User: A phenylalanine in a helix near the target's N-terminus offers this nanobody an aromatic patch to grip. The target is a YdaS family helix-turn-helix protein.

Target sequence: MNLLEFIKPLDKNALQALATRCDTTPGQLKQVAYGNRRANAALAIALDRETSGVVTCEETRPDIDWAYLRNSPASGETPDASRRPLRRRGERRGEDRRQSERRSGDRRA

Starting nanobody: EVQLVESGGGLVQPGGSLRLSCTTSTSGSSIVFEGWYRQAPGKQRELVASIFASGSTYYADSMKGRFTISRDNARNTVFLEMNNLTTEDTAVYYCNAILLSRRYELSSYWGQGTQVTVSS

How do they meet?

Reply: Every structure and binding outcome here comes from computation, not from measurement. Numbering runs sequentially along each chain, without an antibody scheme.

That phenylalanine is target Phe6, and binder Phe33 and Phe52 both lie against it. The binder's CDR3 loop covers target Asn13, Ala17, Leu18 and Thr51, while binder Tyr37, Asn96 and Ser108 hydrogen-bond to target Ser52. Each candidate is built on and compared with the reference, the best design so far, initially this one.

User: Binder Leu100 rests on target Asn13, and Ser108 bonds to target Ser52. What does Leu100Ile/Ser108Asp do?

Reply: It is predicted to weaken binding, and no reliable pose emerges. Branching nearer the backbone or replacing a hydroxyl with a charge could be responsible, but the two cannot be separated.

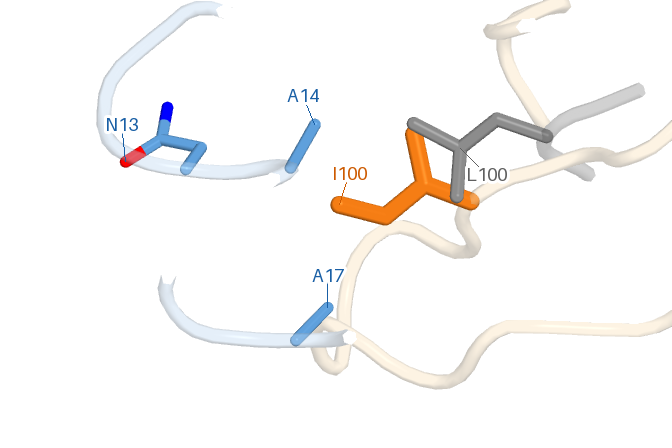
Leu100Ile near target Asn13, Ala14 and Ala17, with the old side chain gray, the new one orange and target residues blue. Here and below, any dashes link polar atoms that lie close in one sampled model; the description keeps to bonds found in a majority of the models.

User: And Phe33Asp, in CDR1, where the ring touches target Phe6 and Val54?

Reply: The modelled interaction gets much weaker, with no dependable placement. A short, charged side chain is probably a poor partner for these nonpolar residues.

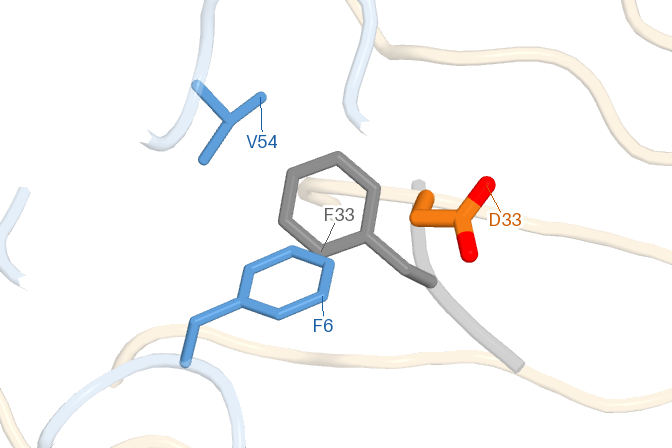
Phe33Asp beside target Phe6 and Val54.

User: Binder Ser50, in CDR2, grazes target Met1, and Leu100 meets target Asn13. What about Ser50Arg/Leu100Arg?

Reply: Predicted binding weakens sharply, and the pose is uncertain. Either long, charged arginine may be hard to accommodate in the interface.

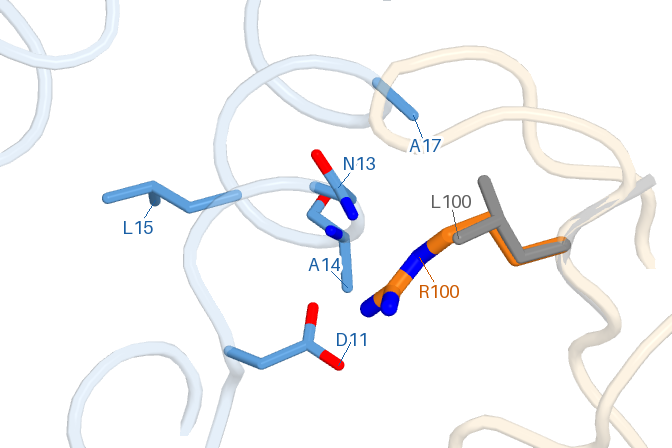
Leu100Arg overlaid on the reference pose, near target Asp11, Asn13 and Ala14.

User: Binder Tyr104, in CDR3, also leans on target Asn13. How does Tyr104Lys fare?

Reply: The modelled interaction gets weaker. There is no trustworthy pose to inspect, but flexible lysine may cover Asn13 less well than a flat ring.

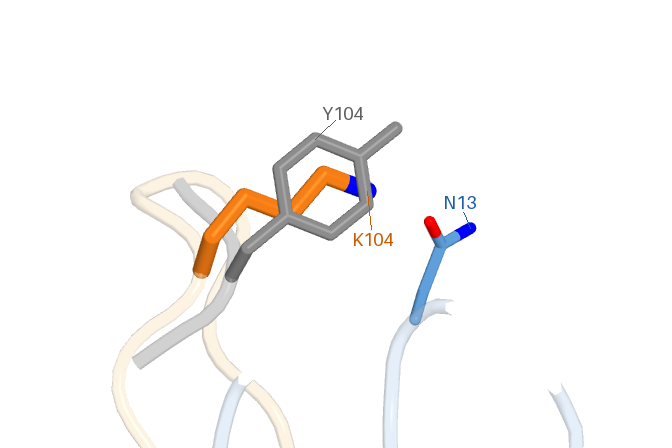
Tyr104Lys overlaid on the reference pose beside target Asn13.

User: What about Val32Leu/Tyr109Asn? Val32 in CDR1 touches target Ala14, while Tyr109 in CDR3 has no consistent partner.

Reply: Predicted binding is about unchanged, so the reference stays. Leu32 still touches Ala14, and Asn109 has no regular contact either. The pose shifts, bringing binder Ile98 onto target Phe6 and taking binder Ser56 off target Pro9, possibly an even trade.

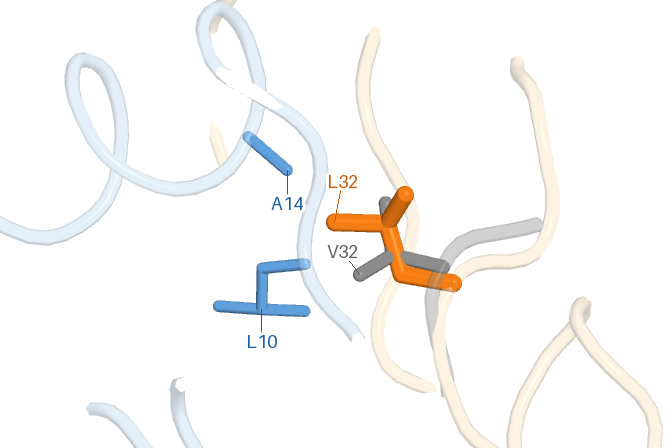
Val32Leu near target Leu10 and Ala14.

User: Binder Phe33 covers target Phe6 and Val54, and Ile98 in CDR3 meets target Thr51. What happens with Phe33Glu/Ile98Thr?

Reply: This candidate is predicted to weaken binding greatly and cannot be placed with confidence. The result echoes Phe33Asp, suggesting that an acid suits position 33 poorly, though the smaller, more polar Thr98 may contribute.

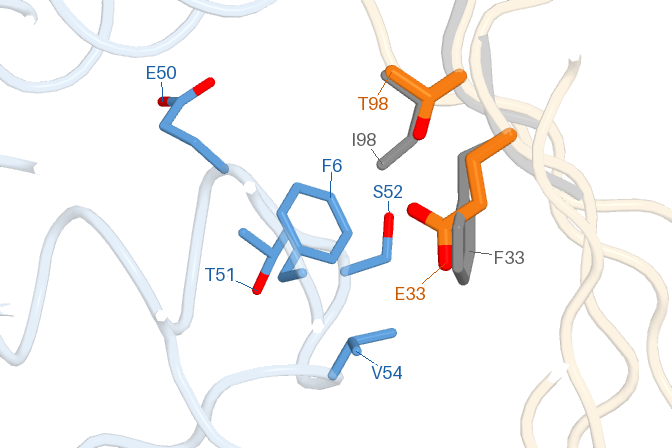
Phe33Glu/Ile98Thr overlaid on the reference pose, with target Phe6, Thr51 and Val54.

User: What if Tyr104Ser replaces the ring beside target Asn13?

Reply: Binding is predicted to weaken, again without a reliable pose. As with lysine, this suggests that the starting design draws some support from the ring.

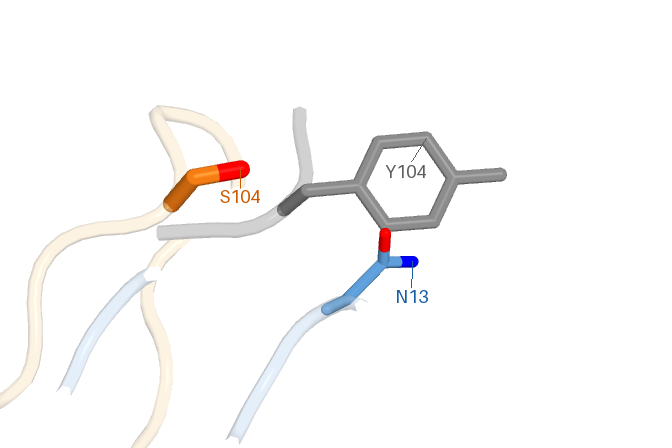
Tyr104Ser beside target Asn13.

User: Binder Phe52, in CDR2, contacts target Met1, Phe6, Pro9 and Leu10, and binder Tyr109 has no regular contact. What does Phe52Tyr/Tyr109Thr give?

Reply: The modelled interaction gets stronger, and both changes enter the reference. Tyr52 keeps Phe6, Pro9 and Leu10, leaves Met1, and hydrogen-bonds to the Phe6 backbone. The pose shifts, and binder Ser108 loses its bond to target Ser52. The new hydrogen bond might help, but Thr109, despite lacking a steady contact, could influence the loop's shape. Neither change can take the credit alone.

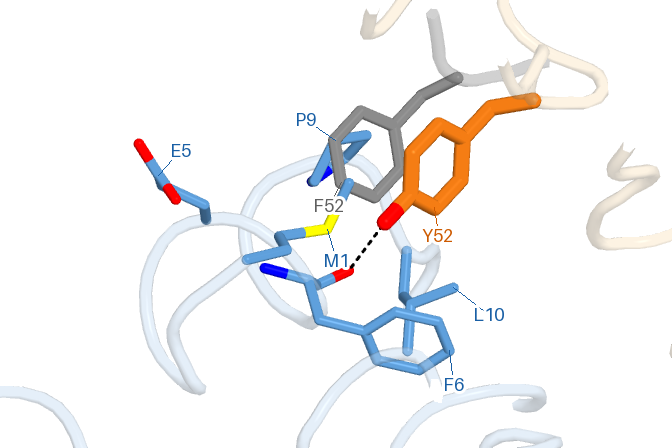
Phe52Tyr among target Met1, Phe6, Pro9 and Leu10.

User: Binder Ser56, in CDR2, sits against target Pro9. What about Ser56Trp?

Reply: Predicted binding stays level, and the change is not kept. The pose moves, but tryptophan still reaches only Pro9, so its extra surface seems to go unused.

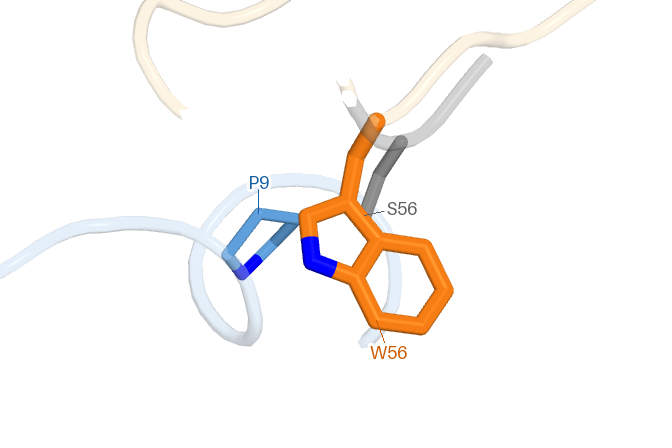
Ser56Trp beside target Pro9.

User: And Ser56Gly/Ile98Tyr? In this reference, Ser56 touches target Pro9, and Ile98 touches target Phe6 as well as Thr51.

Reply: The modelled interaction becomes far weaker, with no convincing pose. Glycine may loosen CDR2, or tyrosine may crowd the space that isoleucine fills.

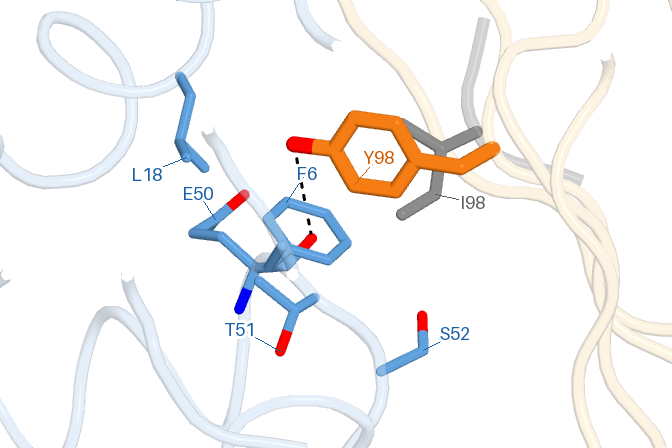
Ile98Tyr near target Phe6, Thr51 and Ser52.

User: Ile98Phe/Leu100Trp changes that same contact with target Phe6 and Thr51, plus the leucine on target Asn13. What follows?

Reply: A large weakening of binding is predicted. The placement is too uncertain to give contacts, but the added rings may be more bulk than this stretch of CDR3 can fit.

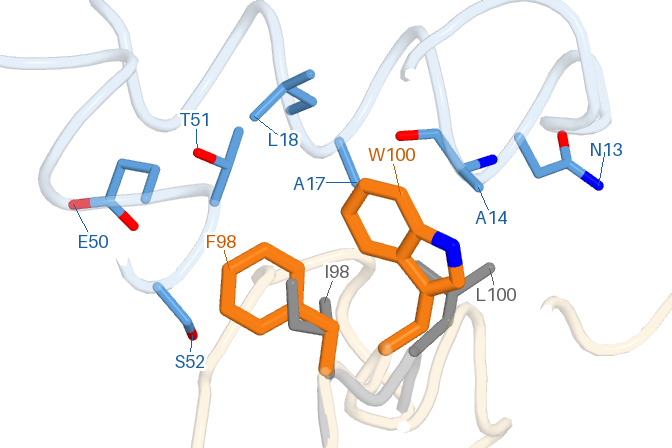
Ile98Phe/Leu100Trp overlaid on the reference pose, with target Asn13, Ala14, Leu18 and Thr51.

User: Binder Tyr52 bonds to the target's Phe6 backbone and contacts Phe6, Pro9 and Leu10, while binder Tyr104 meets target Asn13. What about Tyr52Phe/Tyr104Arg?

Reply: This pair is predicted to weaken binding severely. The nanobody adopts a different pose, with Phe52 against target Ala17, Leu18 and Arg21, and Arg104 just brushing target Met1 and Val54. Since Phe52 fits the starting pose, arginine is the likelier cause, though it is not isolated here.

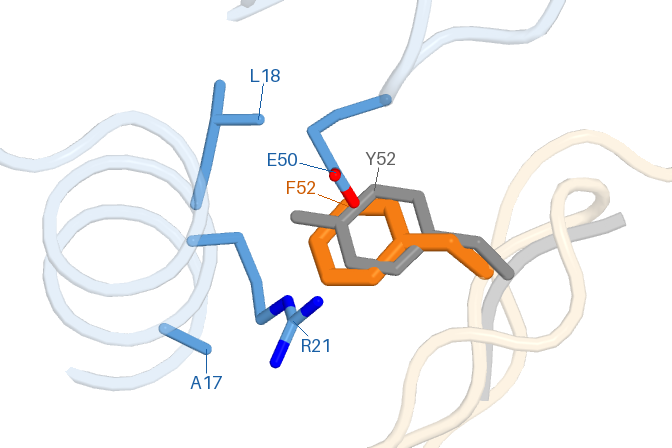
Tyr52Phe with the earlier binder overlaid on the new pose, near target Ala17, Leu18 and Arg21.

User: What does Ile98Tyr do by itself, replacing the contact with target Phe6 and Thr51?

Reply: The modelled interaction gets much weaker. In a shifted pose, Tyr98 lies against target Glu50 and Thr51 and hydrogen-bonds to their backbones, and to both the backbone and side chain of target Ser52. However, its Phe6 contact is gone, and binder Asn96 loses its bond to Ser52. The new bonds apparently cannot repay the disruption. This change could also suffice to explain Ser56Gly/Ile98Tyr.

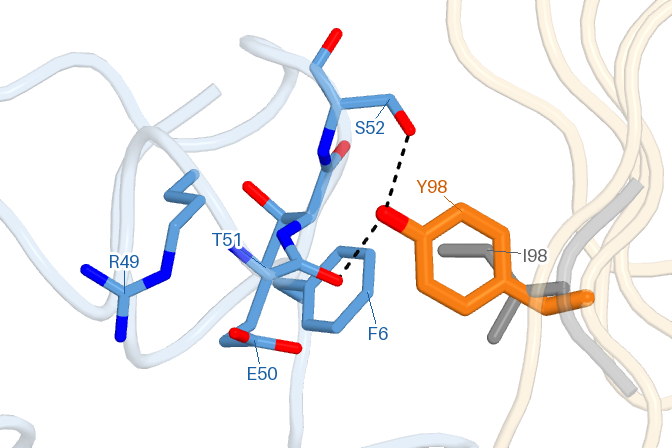
Ile98Tyr with target Phe6, Glu50, Thr51 and Ser52.

User: Binder Leu106, in CDR3, lies along target Ala17, Leu18 and Arg21. How does Leu106Trp fare?

Reply: It is predicted to strengthen binding and joins the reference. Trp106 keeps those partners, reaches target Phe6, Leu10 and Ala14, and hydrogen-bonds to the backbone of target Glu50. The pose shifts, and binder Ser108 regains target Ser52. The broad indole probably fills a largely nonpolar hollow more completely, while offering an NH that leucine lacks.

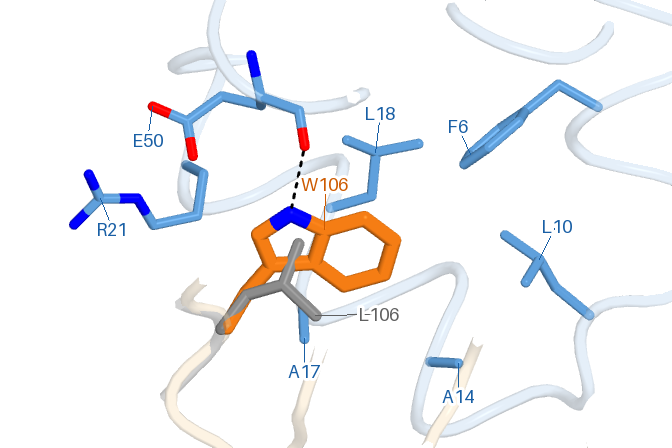
Leu106Trp with the earlier binder overlaid on the new pose, among target Phe6, Ala14, Leu18, Arg21 and Glu50.

User: With binder Ser108 bonded to target Ser52 again, what does Ser108His do?

Reply: It makes little difference to predicted binding, so serine stays. Histidine instead bonds to the backbone of target Arg49 and rests against Glu50, apparently a comparable arrangement.

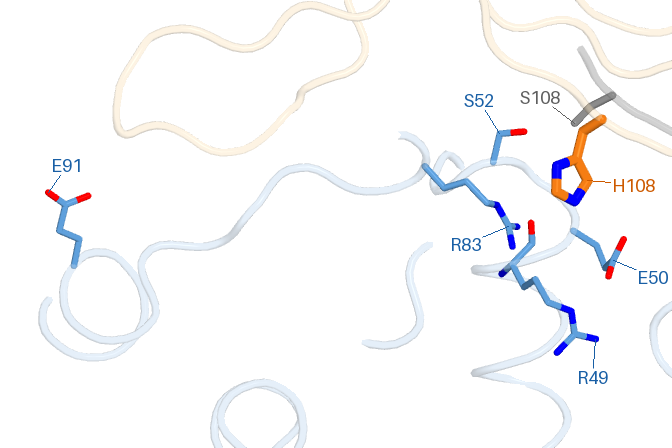
Ser108His near target Arg49, Glu50 and Ser52.

User: And Ser56Arg, at the contact with target Pro9?

Reply: The modelled interaction holds steady, and the reference stands. Like tryptophan, arginine touches only Pro9, which suggests a tolerant position at the rim.

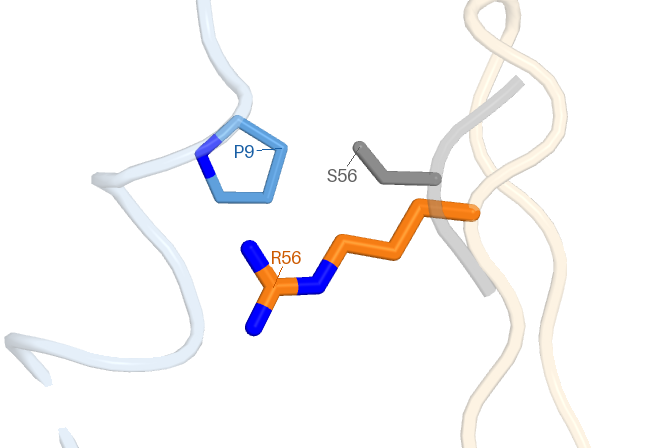
Ser56Arg beside target Pro9.

User: Binder Tyr52 still touches target Phe6, Pro9 and Leu10 and bonds to the Phe6 backbone. What about Tyr52Phe alone?

Reply: The modelled interaction gets stronger, making this the reference. Phe52 gives up the hydrogen bond, keeps the packing and recovers target Met1, while binder Ser56 leaves Pro9. With Trp106 present, a plain ring seems to suit this nonpolar patch better. That casts doubt on the hydroxyl as the source of the earlier gain, and points further toward arginine in Tyr52Phe/Tyr104Arg, although the backgrounds differ.

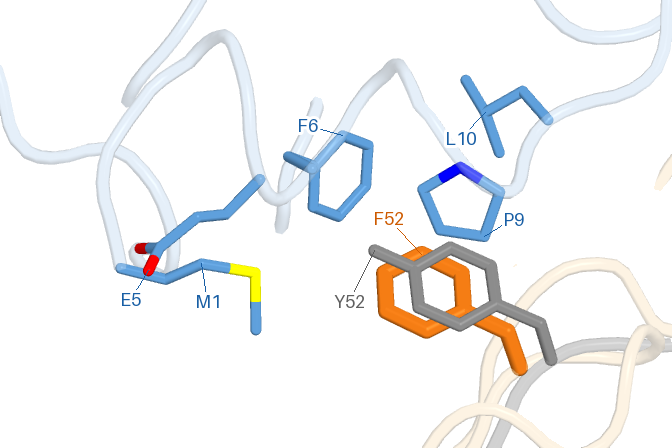
Tyr52Phe among target Met1, Phe6, Pro9 and Leu10.

User: Binder Tyr104 still rests on target Asn13. What does Tyr104Ser do in this reference?

Reply: Predicted binding is essentially unchanged, and tyrosine stays. Ser104 only skims target Ala17, and binder Ser56 returns to target Pro9. The same change sets the starting design back, so the intervening changes, perhaps Trp106 especially, may make this ring dispensable.

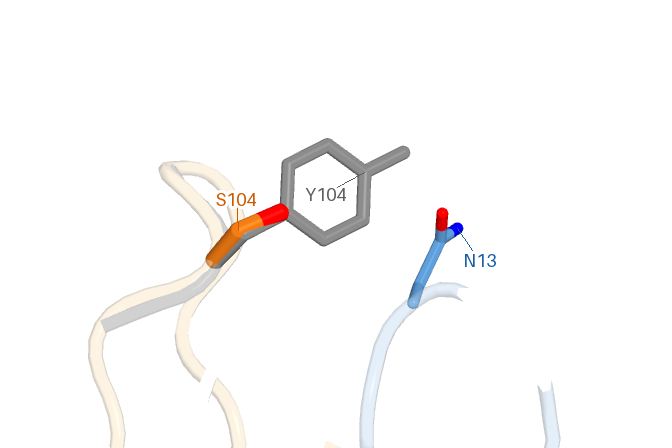
Tyr104Ser next to target Asn13.

User: Which design comes out best overall?

Reply: The one carrying Leu106Trp/Tyr109Thr, with position 52 back to phenylalanine. Its predicted binding is far stronger than the starting design's, and its interface is modelled with confidence.

Its sequence: EVQLVESGGGLVQPGGSLRLSCTTSTSGSSIVFEGWYRQAPGKQRELVASIFASGSTYYADSMKGRFTISRDNARNTVFLEMNNLTTEDTAVYYCNAILLSRRYEWSSTWGQGTQVTVSS

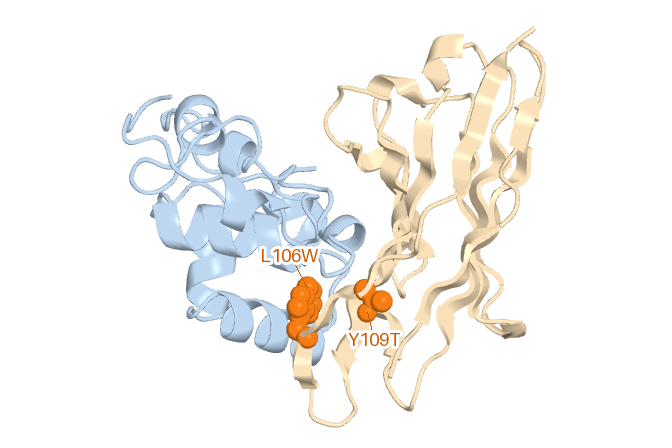
The whole complex, with the target pale blue, the binder pale orange and the Leu106Trp/Tyr109Thr side chains as orange spheres.

User: What does this target want from a binder?

Reply: The predictions favor aromatic packing around target Phe6: phenylalanine at binder positions 33 and 52, and tryptophan at 106, which also reaches the helix from Ala14 to Arg21 and the Glu50 backbone. They favor keeping aliphatic Ile98 against target Thr51 and Leu100 against target Asn13 and Ala14, though Leu100 is never changed alone. Around target Ser52, the best model has hydrogen bonds from binder Tyr37, Asn96 and Ser108 and packing from Trp110. Binder Tyr58 holds target Met1, and binder Leu47 covers target Val54.

Binder position 56 tolerates large side chains, 108 accepts histidine, and 104 accepts serine in the best design, while Thr109's own contribution remains unresolved. The predictions argue against acids at 33, tyrosine and probably other rings at 98, and probably positive charge at 104. They also discourage giving up well-fitted nonpolar packing just to add hydrogen bonds.